Shaping an antibody against a SmpA/OmlA domain lipoprotein

The starting design is an antibody Fv that sits across strands and loops of its target, a lipoprotein SmpA/OmlA domain-containing protein from Alphaproteobacteria. Every structure and binding outcome here is computed, not measured.

Target: MTAIRHRRPMFAALALAASLALAGCLHEDSKAEIVKKAEQATTKAELRAALGEPKTLNKVGPLEEWVYEASDGVVRFPILGDRVGPVVTGEKTKN

Starting design: VH: EVQLVQSGAEVKKPGSSVKVSCKASGGSFRYDLISWVRQAPGQGLEWMGVIVGYYSMIDYAQKFQGRVTITADESTSTAYMELSSLRSEDTAVYYCARWYLDENGEEYNYWGQGTLVTVSS VL: NFMLTQPHSVSESPGKTVTISCTRSSGSIGDYDVQWYQQRPGSAPTTVIYRNDKRPSGVPDRFSGSIDSSSNSASLTISGLKTEDEADYYCQSYDSSVSTVVFGGGTKLTVL

Here is the predicted structure of the unmutated complex.
Amino acid sequence: MTAIRHRRPMFAALALAASLALAGCLHEDSKAEIVKKAEQATTKAELRAALGEPKTLNKVGPLEEWVYEASDGVVRFPILGDRVGPVVTGEKTKN
Amino acid sequence: EVQLVQSGAEVKKPGSSVKVSCKASGGSFRYDLISWVRQAPGQGLEWMGVIVGYYSMIDYAQKFQGRVTITADESTSTAYMELSSLRSEDTAVYYCARWYLDENGEEYNYWGQGTLVTVSS
Amino acid sequence: NFMLTQPHSVSESPGKTVTISCTRSSGSIGDYDVQWYQQRPGSAPTTVIYRNDKRPSGVPDRFSGSIDSSSNSASLTISGLKTEDEADYYCQSYDSSVSTVVFGGGTKLTVL
Repeated sequence: MTAIRHRRPMFAALALAASLALAGCLHEDSKAEIVKKAEQATTKAELRAALGEPKTLNKVGPLEEWVYEASDGVVRFPILGDRVGPVVTGEKTKN
Repeated sequence: EVQLVQSGAEVKKPGSSVKVSCKASGGSFRYDLISWVRQAPGQGLEWMGVIVGYYSMIDYAQKFQGRVTITADESTSTAYMELSSLRSEDTAVYYCARWYLDENGEEYNYWGQGTLVTVSS
Repeated sequence: NFMLTQPHSVSESPGKTVTISCTRSSGSIGDYDVQWYQQRPGSAPTTVIYRNDKRPSGVPDRFSGSIDSSSNSASLTISGLKTEDEADYYCQSYDSSVSTVVFGGGTKLTVL
């Protein structure tokens, strides 16, 4: 029922994302790893800094959906305007 | 054949609240938005806010922040807009409008029939 | 915040062509897609153009939309005017800086 609220602790998100990007150039993150990397992100810029460009970007009116592929599925971030909403994880439909 | 059916006209006193419903026919989609737009007599369209039911995300126009509450009930495919502390200048036709993408990525936008809200003493 | 400015009214004869402008006051018209809505008297709006230049199913191909970056504007063009085209027309875009849908002021089209 209640969506996971994403709150920004003042010190963590960008530093963590930078470390993981350097260490994991060939690593494909799991859904849990992607969610953790992005847990501090509340804006588009913060999400992009944490995860880079999405594999797929869908738009309908003011809504954007940023889709990242994970080793064990997909992670979807809804964005309304500039605000990142509750993350949703799912399965890959094929590969 | 997608339709949005809104609740009937209402007459309200200043200071009260009104809650307008908007029932969507058809299925629910991940990219499905319901916007609320009003139109005062002889005036243009004024956006009030939007809900993305699948993601439980809501935005309000700054003018209405603090007075408007937008909700949705996915089990009945119904969105609601409640406007409080009504004034005579809130007299308007209130519309819901649905935006969605189908499975092929085609974008659709449909409007409800409108709900006249009259605020008078 | 930006505004979308439309002429208050336009008129033209049946069979002719009319263009309704929609000028964005700041930022770029190309930043977000422009929609156009038709509202006949006493009726709810209906969409005639979305994503700048796309027609929904059922909208005649005599309706077309475009944007022009040099004038920072969008245009709705209606050719072969018919009396049933007499309506109010609204452009609409989105302002991401304040997360707000923006409508133009509307244009009354009279077909004489």

Numbering is sequential along each chain, not by an antibody scheme. Heavy-chain Leu33, Val52 and Met57 cover a hydrophobic patch around target Leu63, Pro78 and Leu80. Heavy-chain Tyr31 and Tyr55 hydrogen-bond to target Glu65, and heavy-chain Asp59 forms a salt bridge with target Arg83. Each design is built from, and compared with, the best so far, called the reference.

1. Q: Heavy-chain L33D and L101G replace leucines that both touch target Val60, with Leu33 also meeting target Pro62 and Leu63. Which word fits the predicted binding: stronger or weaker? A: Weaker. The pose shifts, Asp33 only grazes target Leu63, and Gly101 has no lasting contact. Lost hydrophobic packing is the likely cause.

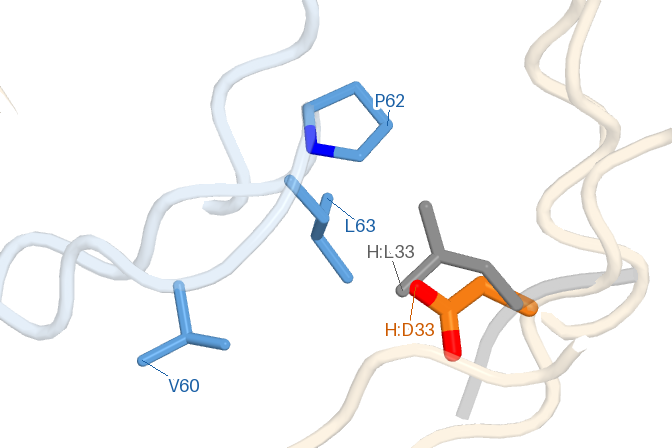
Heavy-chain L33D beside target Val60, Pro62 and Leu63, with the old side chain gray, the new one orange and target residues blue. These views use one predicted model apiece and draw its polar contacts as dashes; some don't hold up in repeat predictions, and the text doesn't count them.

2. Q: Light-chain S99K changes a CDR-L3 serine that brushes target Leu80, Gly81 and Asp82. Does it reduce the predicted hold? A: No, the hold is about the same. Lys99 lies against target Arg83, where repulsion between positive charges may cancel the added packing.

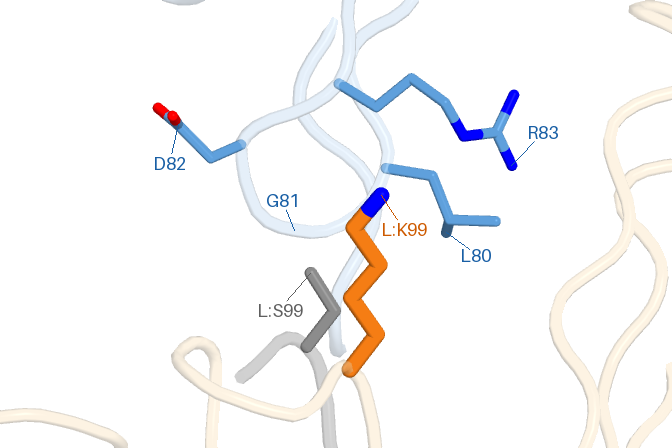
Light-chain S99K near target Leu80, Gly81, Asp82 and Arg83.

3. Q: Heavy-chain Y31P removes a tyrosine contacting target Val60 and Glu65, and heavy-chain Y54R one that skims target Val88. Is this design expected to bind worse? A: No, about equally. In a shifted pose, Pro31 meets target Leu63, and Arg54 pairs with target Glu65 while approaching the like-charged target Arg76. Gains and losses plausibly balance.

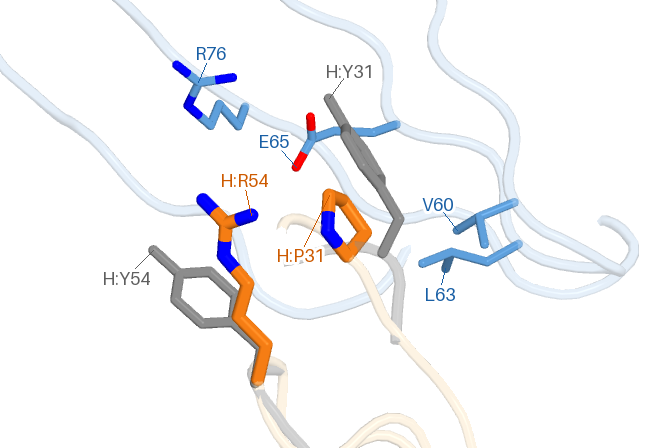
Heavy-chain Y31P and Y54R near target Val60, Leu63, Glu65 and Arg76, with the old binder laid onto the new pose.

4. Q: Heavy-chain Y100L alters a CDR-H3 tyrosine that hardly reaches target Val60. Is predicted binding preserved, improved or reduced? A: Improved, and this becomes the reference. Leu100 makes the same faint contact, so the contacts do not explain the gain.

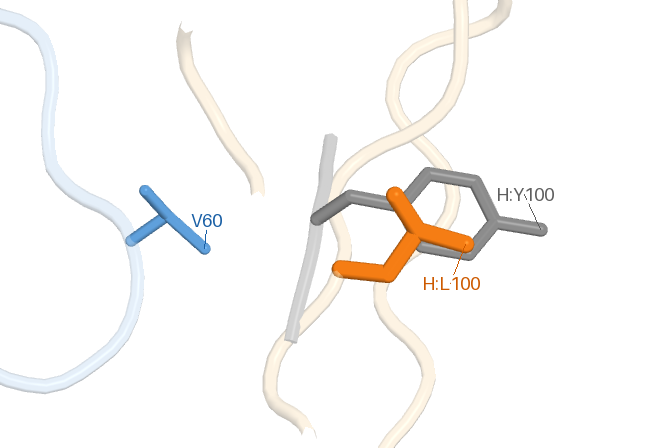
Heavy-chain Y100L beside target Val60.

5. Q: Heavy-chain L33D changes the leucine on target Val60, Pro62 and Leu63, while heavy-chain M57V shortens the methionine spanning target Pro78, Leu80, Gly85 and Pro86. Does the modelled binder hold on any differently? A: Yes, it loses much of its hold. No reliable pose emerges. Adding charge and removing reach probably undermine the hydrophobic patch.

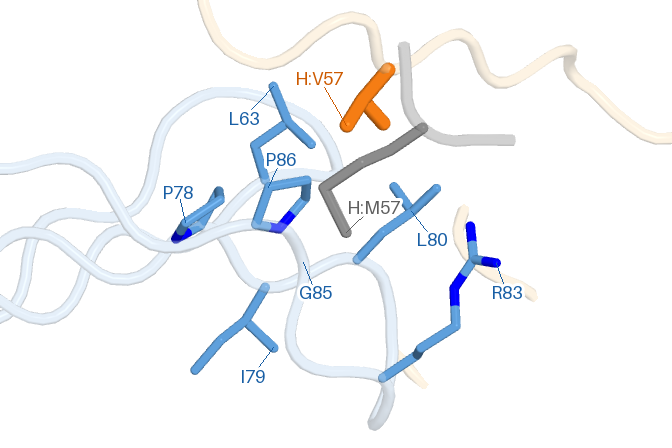
Heavy-chain M57V with target Pro78, Leu80, Gly85 and Pro86.

6. Q: Heavy-chain L33W enlarges that same leucine, and light-chain V101M replaces a valine resting on target Pro62. Is predicted binding stronger or weaker? A: Much weaker. Met101 keeps that contact, while Trp33 meets target Leu63 and Leu80. Heavy-chain Val50, Val52 and Met57 all lose contacts, suggesting that the added bulk crowds the interface.

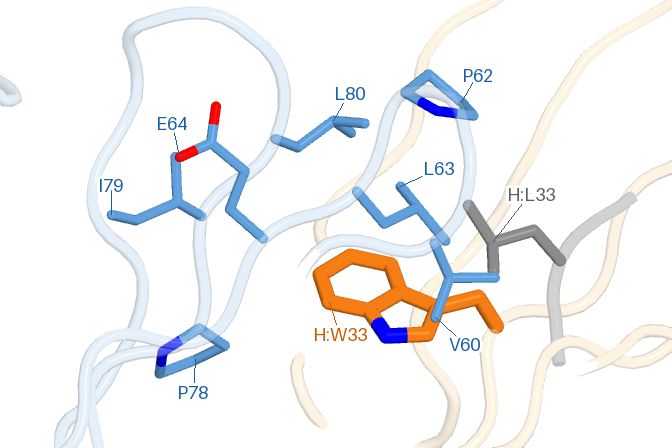
Heavy-chain L33W among target Val60, Pro62, Leu63 and Leu80.

7. Q: The heavy chain takes R30H, Y55S and I58W. Its Arg30 lies near target Arg76, Tyr55 bonds to target Glu65 and covers target Pro78 and Val88, and Ile58 bonds through its backbone to target Arg83. Is the predicted hold reduced? A: Yes, it is. Trp58 keeps the backbone bond, but His30 and Ser55 make no stable contact. Losing the tyrosine's ring and bond may contribute.

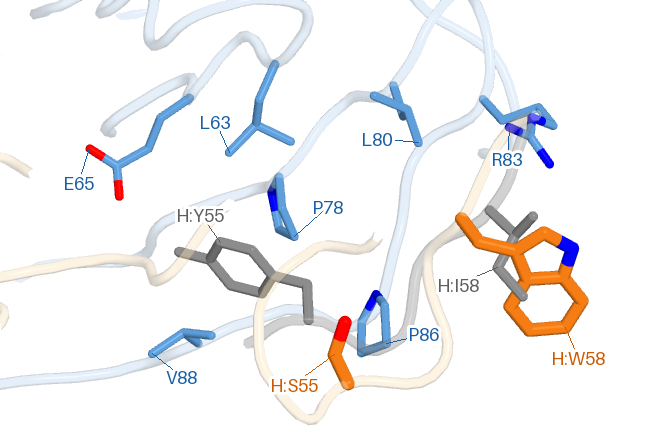
Heavy-chain Y55S and I58W with target Glu65, Pro78, Arg83 and Val88.

8. Q: Heavy-chain R30Q, L33I and Y55M replace the arginine near target Arg76, the leucine on the hydrophobic patch and the tyrosine bonded to target Glu65. Is this design expected to bind worse? A: Yes, worse. Ile33 keeps the leucine's partners, Gln30 makes only glancing contact, and Met55 retains just target Pro78. The missing hydrogen bond and thinner packing are plausible causes.

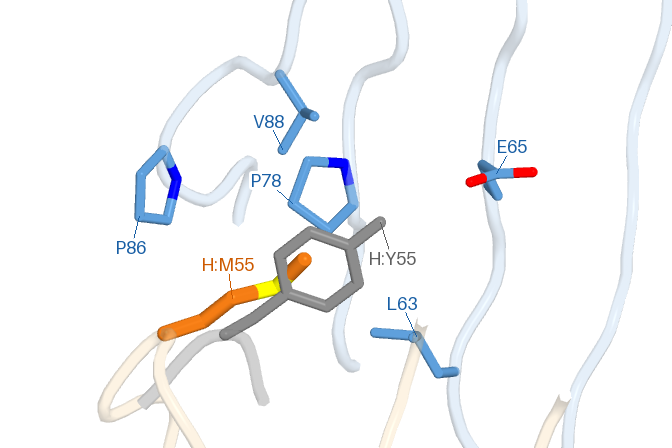
Heavy-chain Y55M near target Glu65, Pro78 and Val88.

9. Q: Heavy-chain Y55L and M57Q change CDR-H2 residues that share target Pro78, and light-chain T100Q changes a threonine against target Pro62. Is computed binding preserved, improved or reduced? A: Greatly reduced. Leu55 touches target Pro78 and Pro86 but cannot bond to target Glu65, Gln57 merely skims the surface, and Gln100 disengages. A looser CDR-H2 grip probably matters.

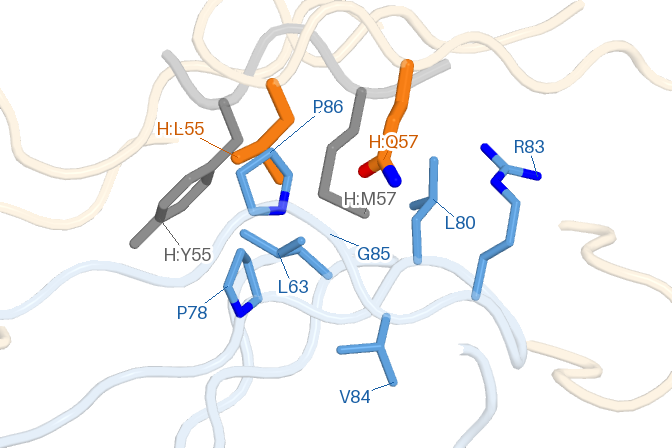
Heavy-chain M57Q and Y55L with target Pro78, Leu80 and Pro86.

10. Q: Heavy-chain Y31L replaces a CDR-H1 tyrosine that now bonds to target Asn58 and Glu65 and leans on target Val60. Heavy-chain L100Y restores tyrosine at a position grazing that valine. Does the modelled binder hold on any differently? A: Yes, far better, and this becomes the reference. Leu31 nestles against target Asn58 and Glu65. Heavy-chain Arg30 and Tyr54 gain packing, and light-chain Asp33 pairs with target Lys59. Only Y31L now separates this design from the start, so it earns the credit. The smaller side chain may let its neighbours settle closer.

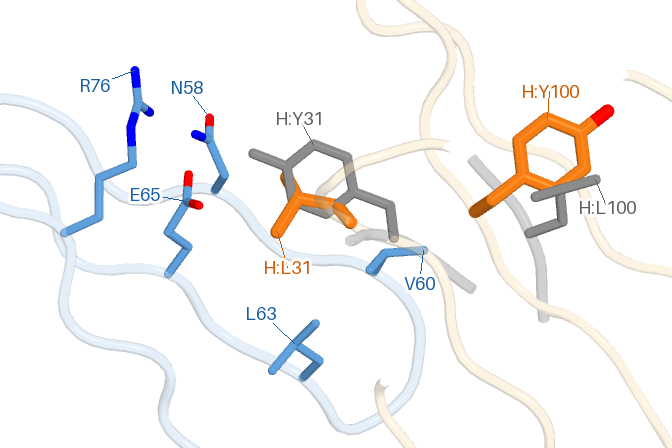
Heavy-chain Y31L and L100Y with target Asn58, Val60 and Glu65.

11. Q: Heavy-chain Y55F removes the hydroxyl bonded to target Glu65, heavy-chain L101Y enlarges a residue on target Val60, and light-chain S96R replaces a serine against target Asp82. Is predicted binding stronger or weaker? A: Much weaker. The pose shifts, Phe55 loses target Glu65, and Tyr101 stays on target Val60. Arg96 gains contacts but sits by target Lys59, which loses its salt bridge. Repulsion and lost polar bonds may share the blame.

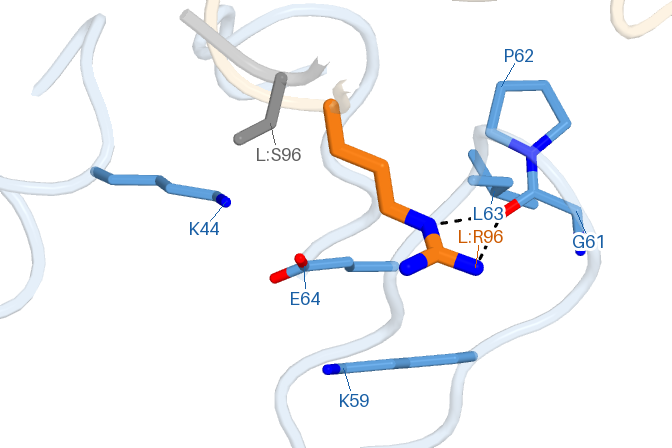
Light-chain S96R near target Lys59, Gly61, Pro62 and Glu64, with the old binder laid onto the new pose.

12. Q: Heavy-chain L33I changes the leucine on target Pro62 and Leu63, and heavy-chain M57Q the methionine over target Pro78, Leu80, Gly85 and Pro86. Do they reduce the predicted hold? A: Yes, sharply. Ile33 adds target Val60 and Gln57 loses only target Gly85, which hardly explains the drop. Burying a polar amide or adding a β-branch may be costly.

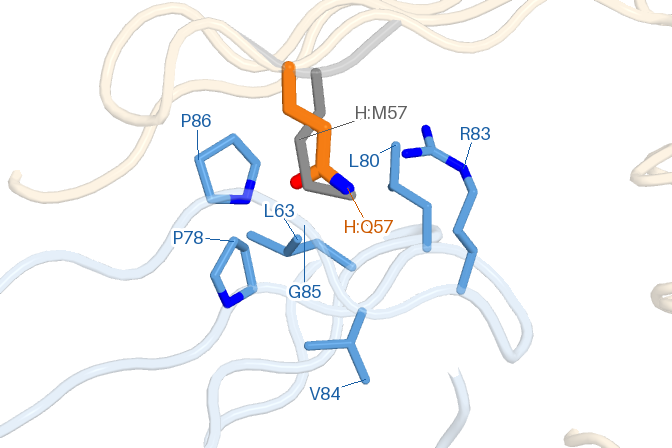
Heavy-chain M57Q beside target Pro78, Leu80, Gly85 and Pro86.

13. Q: Heavy-chain G53P replaces a CDR-H2 glycine with no regular target contact. Is this design expected to bind worse? A: No, about equally. Pro53 also stays clear, while heavy-chain Trp99 picks up target Pro62. The loop seems to tolerate stiffening here.

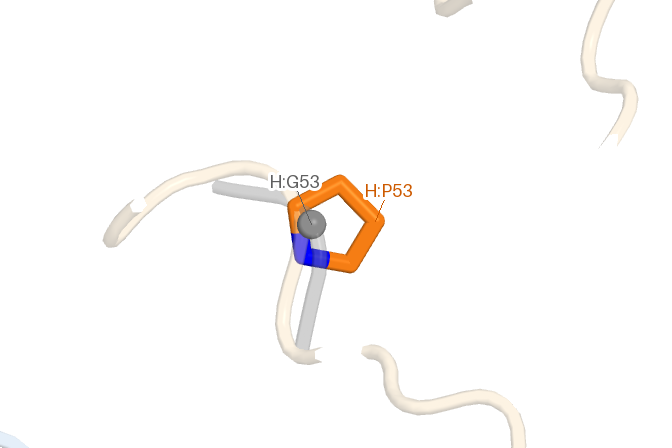
Heavy-chain G53P, with no target residue close enough to draw.

14. Q: Heavy-chain L33F and W99Q join light-chain S96K. Leu33 touches target Pro62 and Leu63, Trp99 target Gly61, and Ser96 target Asp82. Is predicted binding preserved, improved or reduced? A: Greatly reduced. Phe33 meets target Leu63 and Pro78, Gln99 meets target Val60, and Lys96 nears the like-charged target Lys44. The pose shifts and heavy-chain Arg30 loses a salt bridge to target Glu65, perhaps because bulk and repulsion unseat the binder.

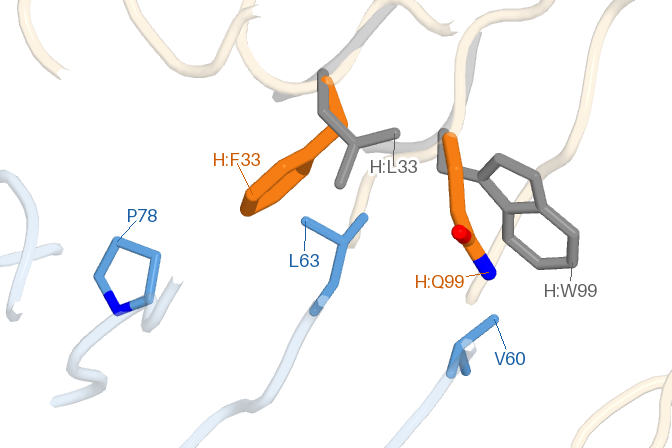
Heavy-chain L33F and W99Q near target Val60, Leu63 and Pro78, with the old binder laid onto the new pose.

15. Q: Heavy-chain W99R replaces the tryptophan on target Gly61, while heavy-chain S56G and light-chain T100V change residues now without stable contacts. Does the modelled binder hold on any differently? A: Yes, it holds on better, and this becomes the reference. Arg99 lies against target Val60, Gly56 and Val100 remain disengaged, and heavy-chain Leu31 reaches target Leu63. Better packing may outweigh the loss of the salt bridge to target Lys59, but no single substitution can be credited.

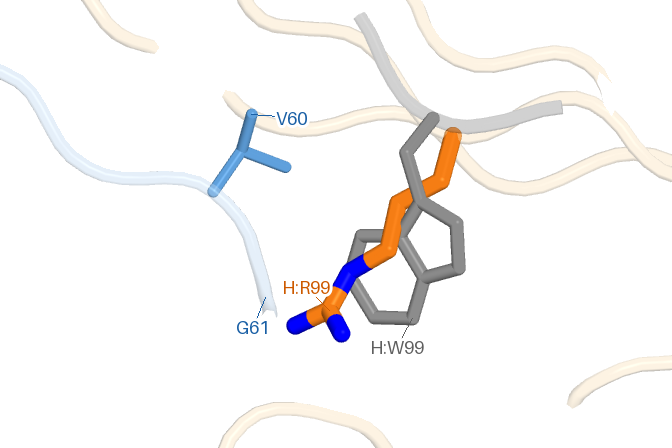
Heavy-chain W99R beside target Val60 and Gly61.

The best design overall carries heavy-chain Y31L, S56G and W99R with light-chain T100V. Its interface is confidently modelled, and it is predicted to bind far better than the start.

Final design: VH: EVQLVQSGAEVKKPGSSVKVSCKASGGSFRLDLISWVRQAPGQGLEWMGVIVGYYGMIDYAQKFQGRVTITADESTSTAYMELSSLRSEDTAVYYCARRYLDENGEEYNYWGQGTLVTVSS VL: NFMLTQPHSVSESPGKTVTISCTRSSGSIGDYDVQWYQQRPGSAPTTVIYRNDKRPSGVPDRFSGSIDSSSNSASLTISGLKTEDEADYYCQSYDSSVSVVVFGGGTKLTVL

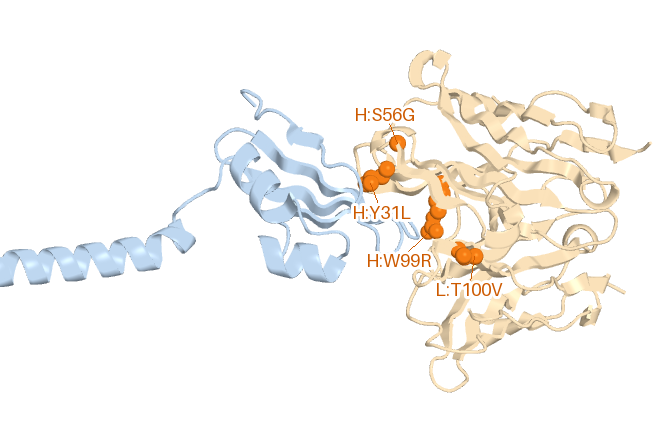
The final complex, with the target pale blue, the binder pale orange and side chains that differ from the start as orange spheres.

The predictions favor a closely fitted hydrophobic centre: heavy-chain Leu33 on target Val60, Pro62 and Leu63, with heavy-chain Val52 and the long, flexible Met57 around target Leu80. They prefer leucine to tyrosine at heavy-chain position 31, but tyrosine at 55, where the ring covers target Pro78 and Val88 and the hydroxyl bonds to target Glu65. In the best model, heavy-chain Arg30 and Asp59 pair with target Glu65 and Arg83 respectively, while heavy-chain Arg99 and Leu101 cover target Val60.

They disfavor charge, aromatic bulk or β-branching at heavy-chain 33, short or polar residues at heavy-chain 57, losing heavy-chain Tyr55, and positive charge at light-chain 96. Each of these cautions rests on combined substitutions, so the individual costs remain uncertain.